Biochemist: The target is a carboxymuconolactone decarboxylase family protein from Clostridium: MKSHDNMLNYYKEELKWNPPFADVLSKYSPKGLEGYLTMRESVEEGHLPKKTRELIFTILDSLDDEVTGAKAHAVAAIEAGLTMEELVEAFMIVTMVKGINVLCKSGIEAINAAESRYKEMSTVTESSK

The starting minibinder is: GLSEEEIEELIEELGDILAFAIKNGDEELAEETVEIALDNFDAKELIRMFARAYNQAEDRDEKKEVLKYLSKAADKYAKDKGDYELYRLIPYLF

In silico complex, binder last:
Amino acid sequence: MKSHDNMLNYYKEELKWNPPFADVLSKYSPKGLEGYLTMRESVEEGHLPKKTRELIFTILDSLDDEVTGAKAHAVAAIEAGLTMEELVEAFMIVTMVKGINVLCKSGIEAINAAESRYKEMSTVTESSK
Amino acid sequence: GLSEEEIEELIEELGDILAFAIKNGDEELAEETVEIALDNFDAKELIRMFARAYNQAEDRDEKKEVLKYLSKAADKYAKDKGDYELYRLIPYLF
Repeated sequence: MKSHDNMLNYYKEELKWNPPFADVLSKYSPKGLEGYLTMRESVEEGHLPKKTRELIFTILDSLDDEVTGAKAHAVAAIEAGLTMEELVEAFMIVTMVKGINVLCKSGIEAINAAESRYKEMSTVTESSK
Repeated sequence: GLSEEEIEELIEELGDILAFAIKNGDEELAEETVEIALDNFDAKELIRMFARAYNQAEDRDEKKEVLKYLSKAADKYAKDKGDYELYRLIPYLF
């Protein structure tokens, strides 16, 4: 079974709702849906390390002031091995190009969520060793 | 605990109440609804409630409000349960 078939089944069977893009694309552009799901599969199974992929998503959501998504992806990046220094450096790059407000809005919330996760992981890892 | 059918009904009811509270600017009702959900639901059930409310939102401001409550719920779920499953499920909402 292809990875994107698993994704749609996960939505249907586990989450019990269909994402809005799936309904529209399945009706009016089924090849577009197939292409999009293949694209997601290629990235999830691709060459970028998970921490890098999640960092990119964090930045993209932060640029759009999508706080909740930015927080989720920042946490995922930390779980995948991104350091707090790397996360903050990425936002400094954003600040140099787009200004400080990205950091002051969505960025700081994403960083705080990531830091909380980082501290929890550091405590658990130390206890396990 | 609640039966599987009772959980399904509660997901729908709380999702509808959350959407109603947000539409009417009723912060107290929205917060109470989320608190009840956190007390009764696992991460998959929580995301289904939020997805229901998100899909009922009529404009971008209402959608942002749903996401604000989801963000707070994710923080509390992680703190209370010591696990980040709700955070991992957030991207599926999109």

Structural biologist: Every structure and outcome here is computed by a prediction model, not measured in an assay.

Biochemist: The first mutant is Y84E. Binder Y84 packs against target V75, R117 and E120, and hydrogen-bonds to E120. How would predicted engagement change?

Structural biologist: It weakens sharply, and no reliable pose emerges. Glutamate probably fails to replace the ring's packing and is repelled by E120.

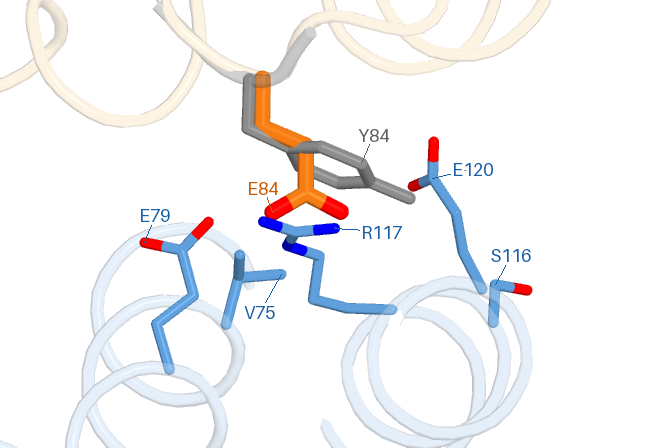
Y84E overlaid on the earlier pose near target V75, R117 and E120, with the old side chain gray, the new orange and target residues blue. Throughout, dashed lines are the polar contacts of just the one model drawn; the description keeps to bonds found in a majority of the models.

Biochemist: Take R48Y with Y87N. Binder R48 rests on target L15 and K16, and Y87 on K71, A72 and V75. Is this a better predicted binder?

Structural biologist: No, a far poorer one, with no dependable placement. Losing the ring at 87 may matter, but either substitution could be responsible.

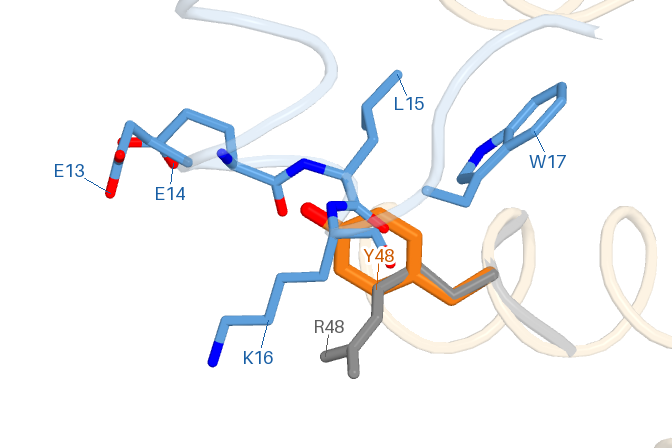
R48Y overlaid on the earlier pose, near target L15, K16 and W17.

Biochemist: Binder P91 sits against target A72 and H73. What is P91A likely to do to predicted binding?

Structural biologist: Enhance it, so this becomes the current lead. Alanine keeps only A72, but binder I47 gains target L15, while Y54 and L67 gain W17. Removing a helical proline may let the binder settle more closely.

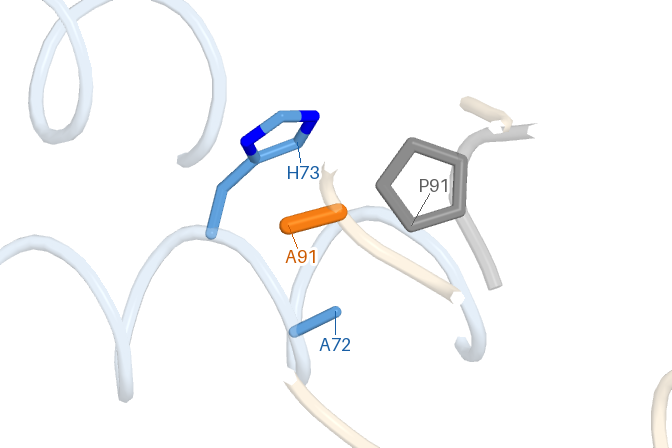
P91A beside target A72 and H73.

Biochemist: Binder A51 touches target W17. Y92 packs on Y10, Y11 and L15, with backbone hydrogen bonds to Y11 and R40. Are A51G and Y92M predicted to reinforce the interaction?

Structural biologist: No, it stays about the same, and the lead stands. Glycine only grazes K16 and W17. Methionine loses L15 but keeps the rest, which may suffice.

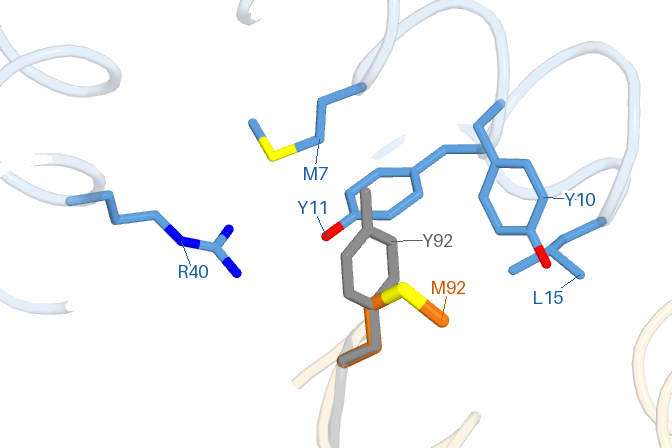
Y92M near target Y10, Y11, L15 and R40.

Biochemist: Binder I90 lies against target T68 and A72. How would I90K change modelled engagement?

Structural biologist: It weakens drastically, leaving no trustworthy pose. Burying a charge against these small, uncharged residues is probably costly.

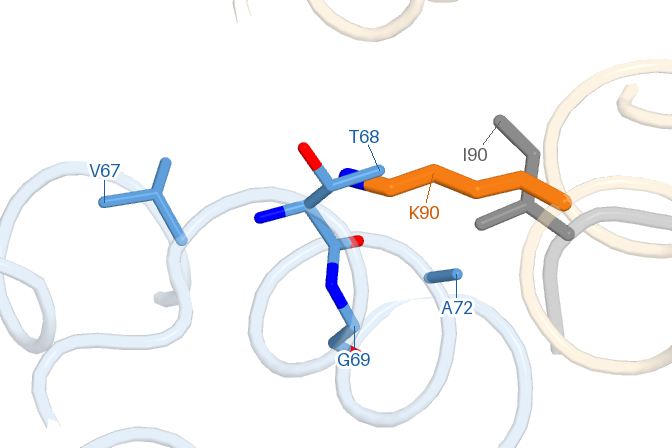
I90K overlaid on the earlier pose, near target T68 and A72.

Biochemist: Consider Y84L with L89I. Binder Y84 contacts target V75, R117 and E120, while L89 brushes Y10 and L15. Is this predicted to beat the current lead?

Structural biologist: No, it is poorer. L84 packs on V75, E79 and R117, and I89 on L15. The lost hydrogen bond to E120 is a plausible cause, though the substitutions aren't separated.

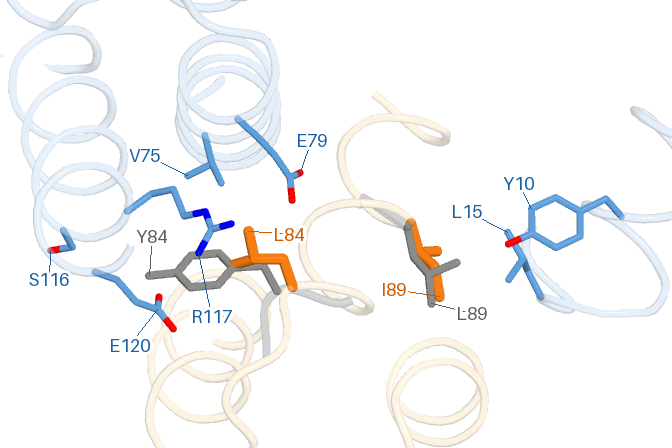
Y84L and L89I with target Y10, L15, V75, R117 and E120.

Biochemist: Binder S71 touches target T68 and hydrogen-bonds to target K71. What should S71A do to computed binding?

Structural biologist: Next to nothing, and it isn't kept. Alanine retains T68 without the bonds to K71, and binder F94 gains a backbone bond to target H73. The hydroxyl seems dispensable.

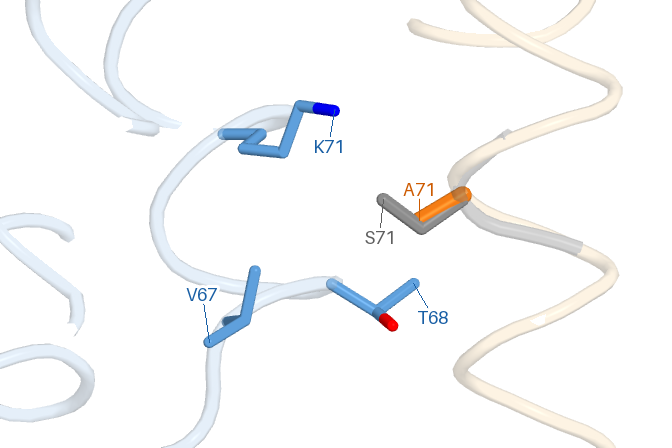
S71A beside target T68 and K71.

Biochemist: Back to binder A51, against target W17. Is A51E predicted to reinforce the interaction?

Structural biologist: No, to undermine it. Glutamate touches K16 and W17 without forming a salt bridge, and binder I47 and R48 lose target L15. The larger, charged side chain probably disturbs their packing.

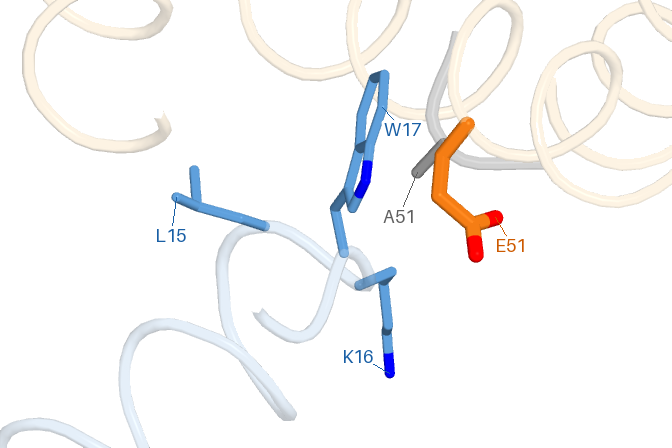
A51E near target L15, K16 and W17.

Biochemist: Binder K68 skims target T68, and D83 has no lasting contact. How would K68H with D83N change predicted engagement?

Structural biologist: It is essentially unchanged, so neither is kept. Both positions remain peripheral, which probably explains the tolerance.

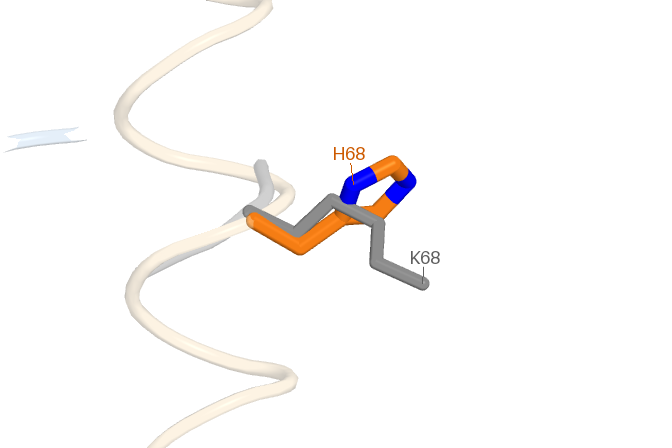
K68H, with no target residue close enough to draw.

Biochemist: Binder L93, in the terminal loop, nestles against target Y11, L15 and W17. Does L93Y make a better predicted binder?

Structural biologist: No, a poorer one. Tyrosine lies on Y10 and Y11 instead, binder Y54 and L67 lose W17, and Y92 loses its backbone bond to Y11. The ring may be too bulky here.

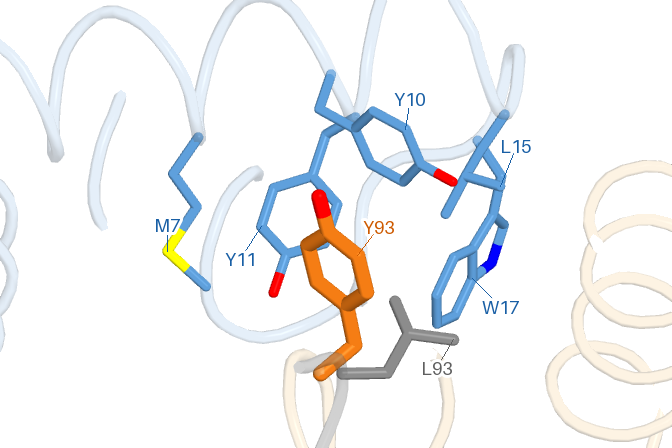
L93Y among target Y10, Y11, L15 and W17.

Biochemist: Binder F50 grazes target W17, while L67 packs on it and makes a backbone bond to T68. What might F50Q with L67W do to predicted binding?

Structural biologist: Diminish it. W67 keeps both contacts, but Q50 makes no stable one, binder L93 loses W17, and Y92 loses target Y11. Either added polarity or crowding could be responsible.

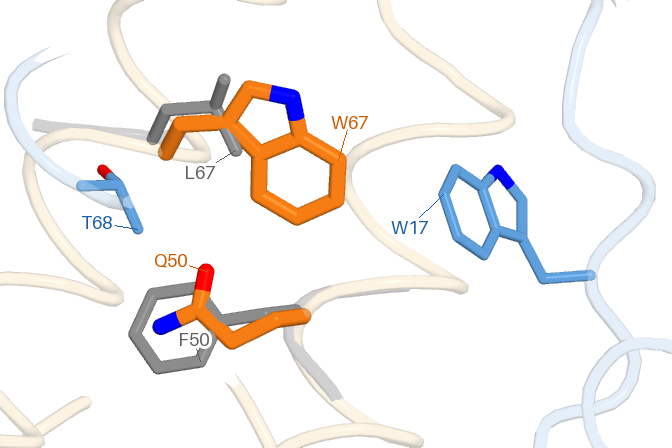
L67W and F50Q with target W17 and T68.

Biochemist: Binder Y84 again, on target V75 and R117 and bonded to E120. Does Y84R reinforce the modelled interaction?

Structural biologist: No, it undermines it severely. Arginine forms a salt bridge with E120 and a hydrogen bond to S116, but loses V75 and sits beside the positive R117. All three replacements suggest this site prefers an uncharged ring with a hydroxyl.

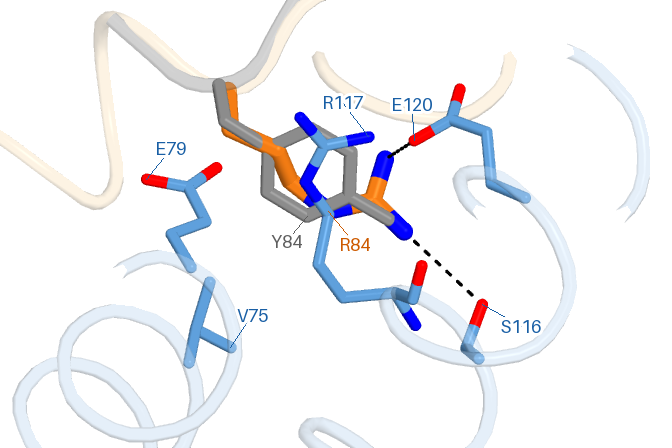
Y84R near target V75, S116, R117 and E120.

Biochemist: Binder L89 lightly touches target Y10 and L15. How would L89R change predicted engagement?

Structural biologist: It weakens. Arginine merely brushes L15, and binder Y92 loses its backbone bond to target Y11. Charge may suit this nonpolar edge poorly, though the contacts explain little.

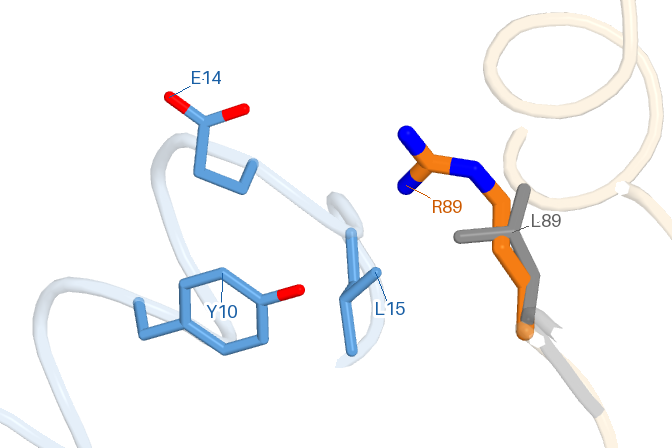
L89R near target Y10, E14 and L15.

Biochemist: Now A51G with Y87F. Binder A51 meets target W17, and Y87 covers K71, A72 and V75. Is this a better predicted binder?

Structural biologist: Yes, and both substitutions enter the current lead. F87 keeps all three contacts, so the hydroxyl seems unnecessary. G51 hardly touches the target but may make room, since binder I47 and L70 now pack on W17. Neither substitution is tested alone.

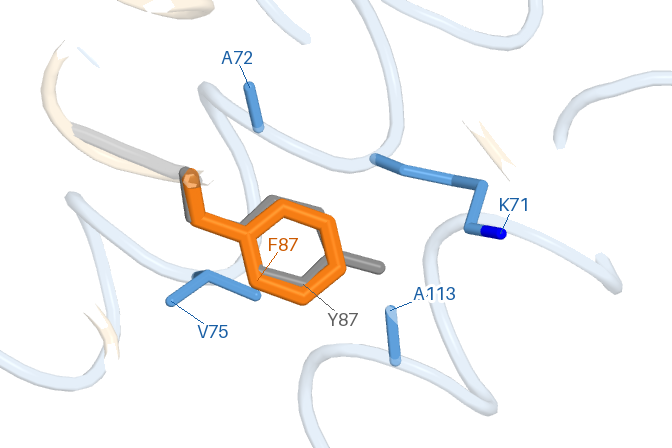
Y87F against target K71, A72 and V75.

Biochemist: Binder Y54 lies on target W17, and D75 forms a salt bridge with K71. What would Y54R with D75N do to computed binding?

Structural biologist: Diminish it greatly. R54 still touches W17, N75 makes only a hydrogen bond to K71, and binder R48 loses its salt bridge to target E14. Losing the ring, the charge pairing or both could explain it.

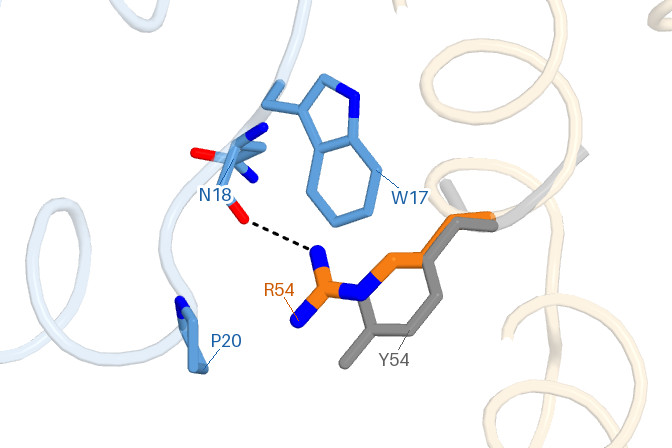
Y54R near target W17, N18 and P20.

Biochemist: Binder I47 contacts target L15 and W17, and L93 contacts those plus Y11. Is I47F with L93P predicted to reinforce the interaction?

Structural biologist: Yes, and this mutant becomes the current lead. F47 spans Y11, L15 and W17, compact P93 rests on Y11 and P19, and binder F50 gains W17. Better nonpolar packing may outweigh lost polar bonds to target E14 and K16, but the two substitutions' shares are unknown.

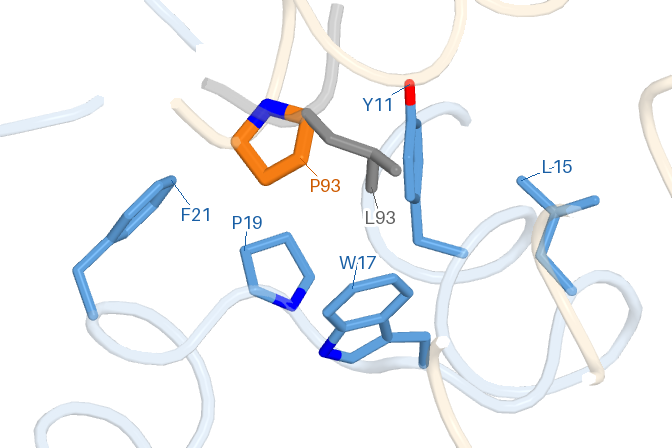
L93P among target Y11, L15, W17 and P19.

Biochemist: Binder E13 has no persistent contact, and K64 just reaches target D65. How would E13L with K64R change predicted engagement?

Structural biologist: Hardly at all, so the lead stands. L13 stays out of contact and R64 only skims D65 and E66, probably too lightly to matter.

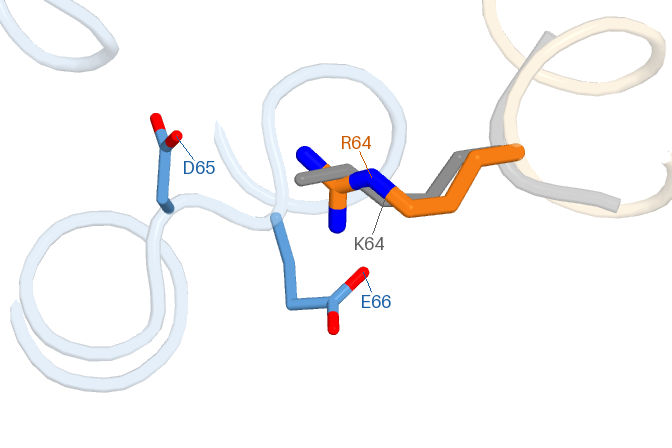
K64R near target D65 and E66.

Biochemist: Which design is best overall?

Structural biologist: The one carrying I47F, A51G, Y87F, P91A and L93P, predicted to be far better than the start, with a confidently modelled interface: GLSEEEIEELIEELGDILAFAIKNGDEELAEETVEIALDNFDAKELFRMFGRAYNQAEDRDEKKEVLKYLSKAADKYAKDKGDYELFRLIAYPF

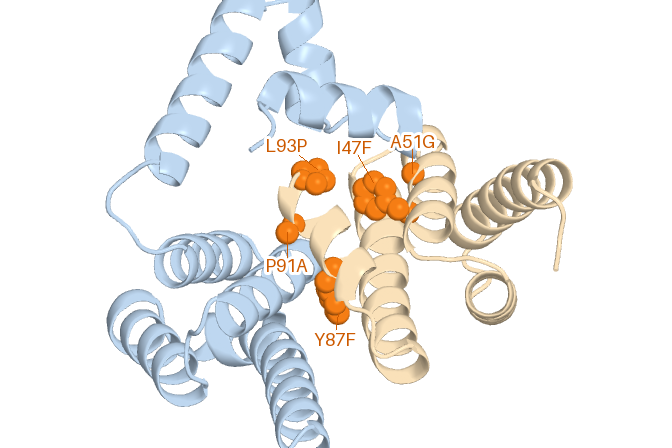
The final complex, with the target pale blue, the binder pale orange and changed side chains as orange spheres.

Biochemist: What does this target want from a binder?

Structural biologist: The predictions favor nonpolar packing on two patches. Around target Y11, L15 and W17, they favor rings at binder 47, 50 and 54, leucines at 67 and 70, a small residue at 51 and a compact one at 93. Binder 92 accepts tyrosine or, apparently, methionine.

Along target T68, K71, A72 and V75, they favor isoleucine at binder 90, phenylalanine at 87, alanine over proline at 91, and tyrosine at 84, reaching target R117 and E120. Binder D75 and R88 add salt bridges to target K71 and E79. Preferences drawn from paired substitutions are less certain.

The predictions argue against charge at binder 51, 84, 89 and 90, and against tyrosine at 93. Even a new salt bridge may not repay lost packing.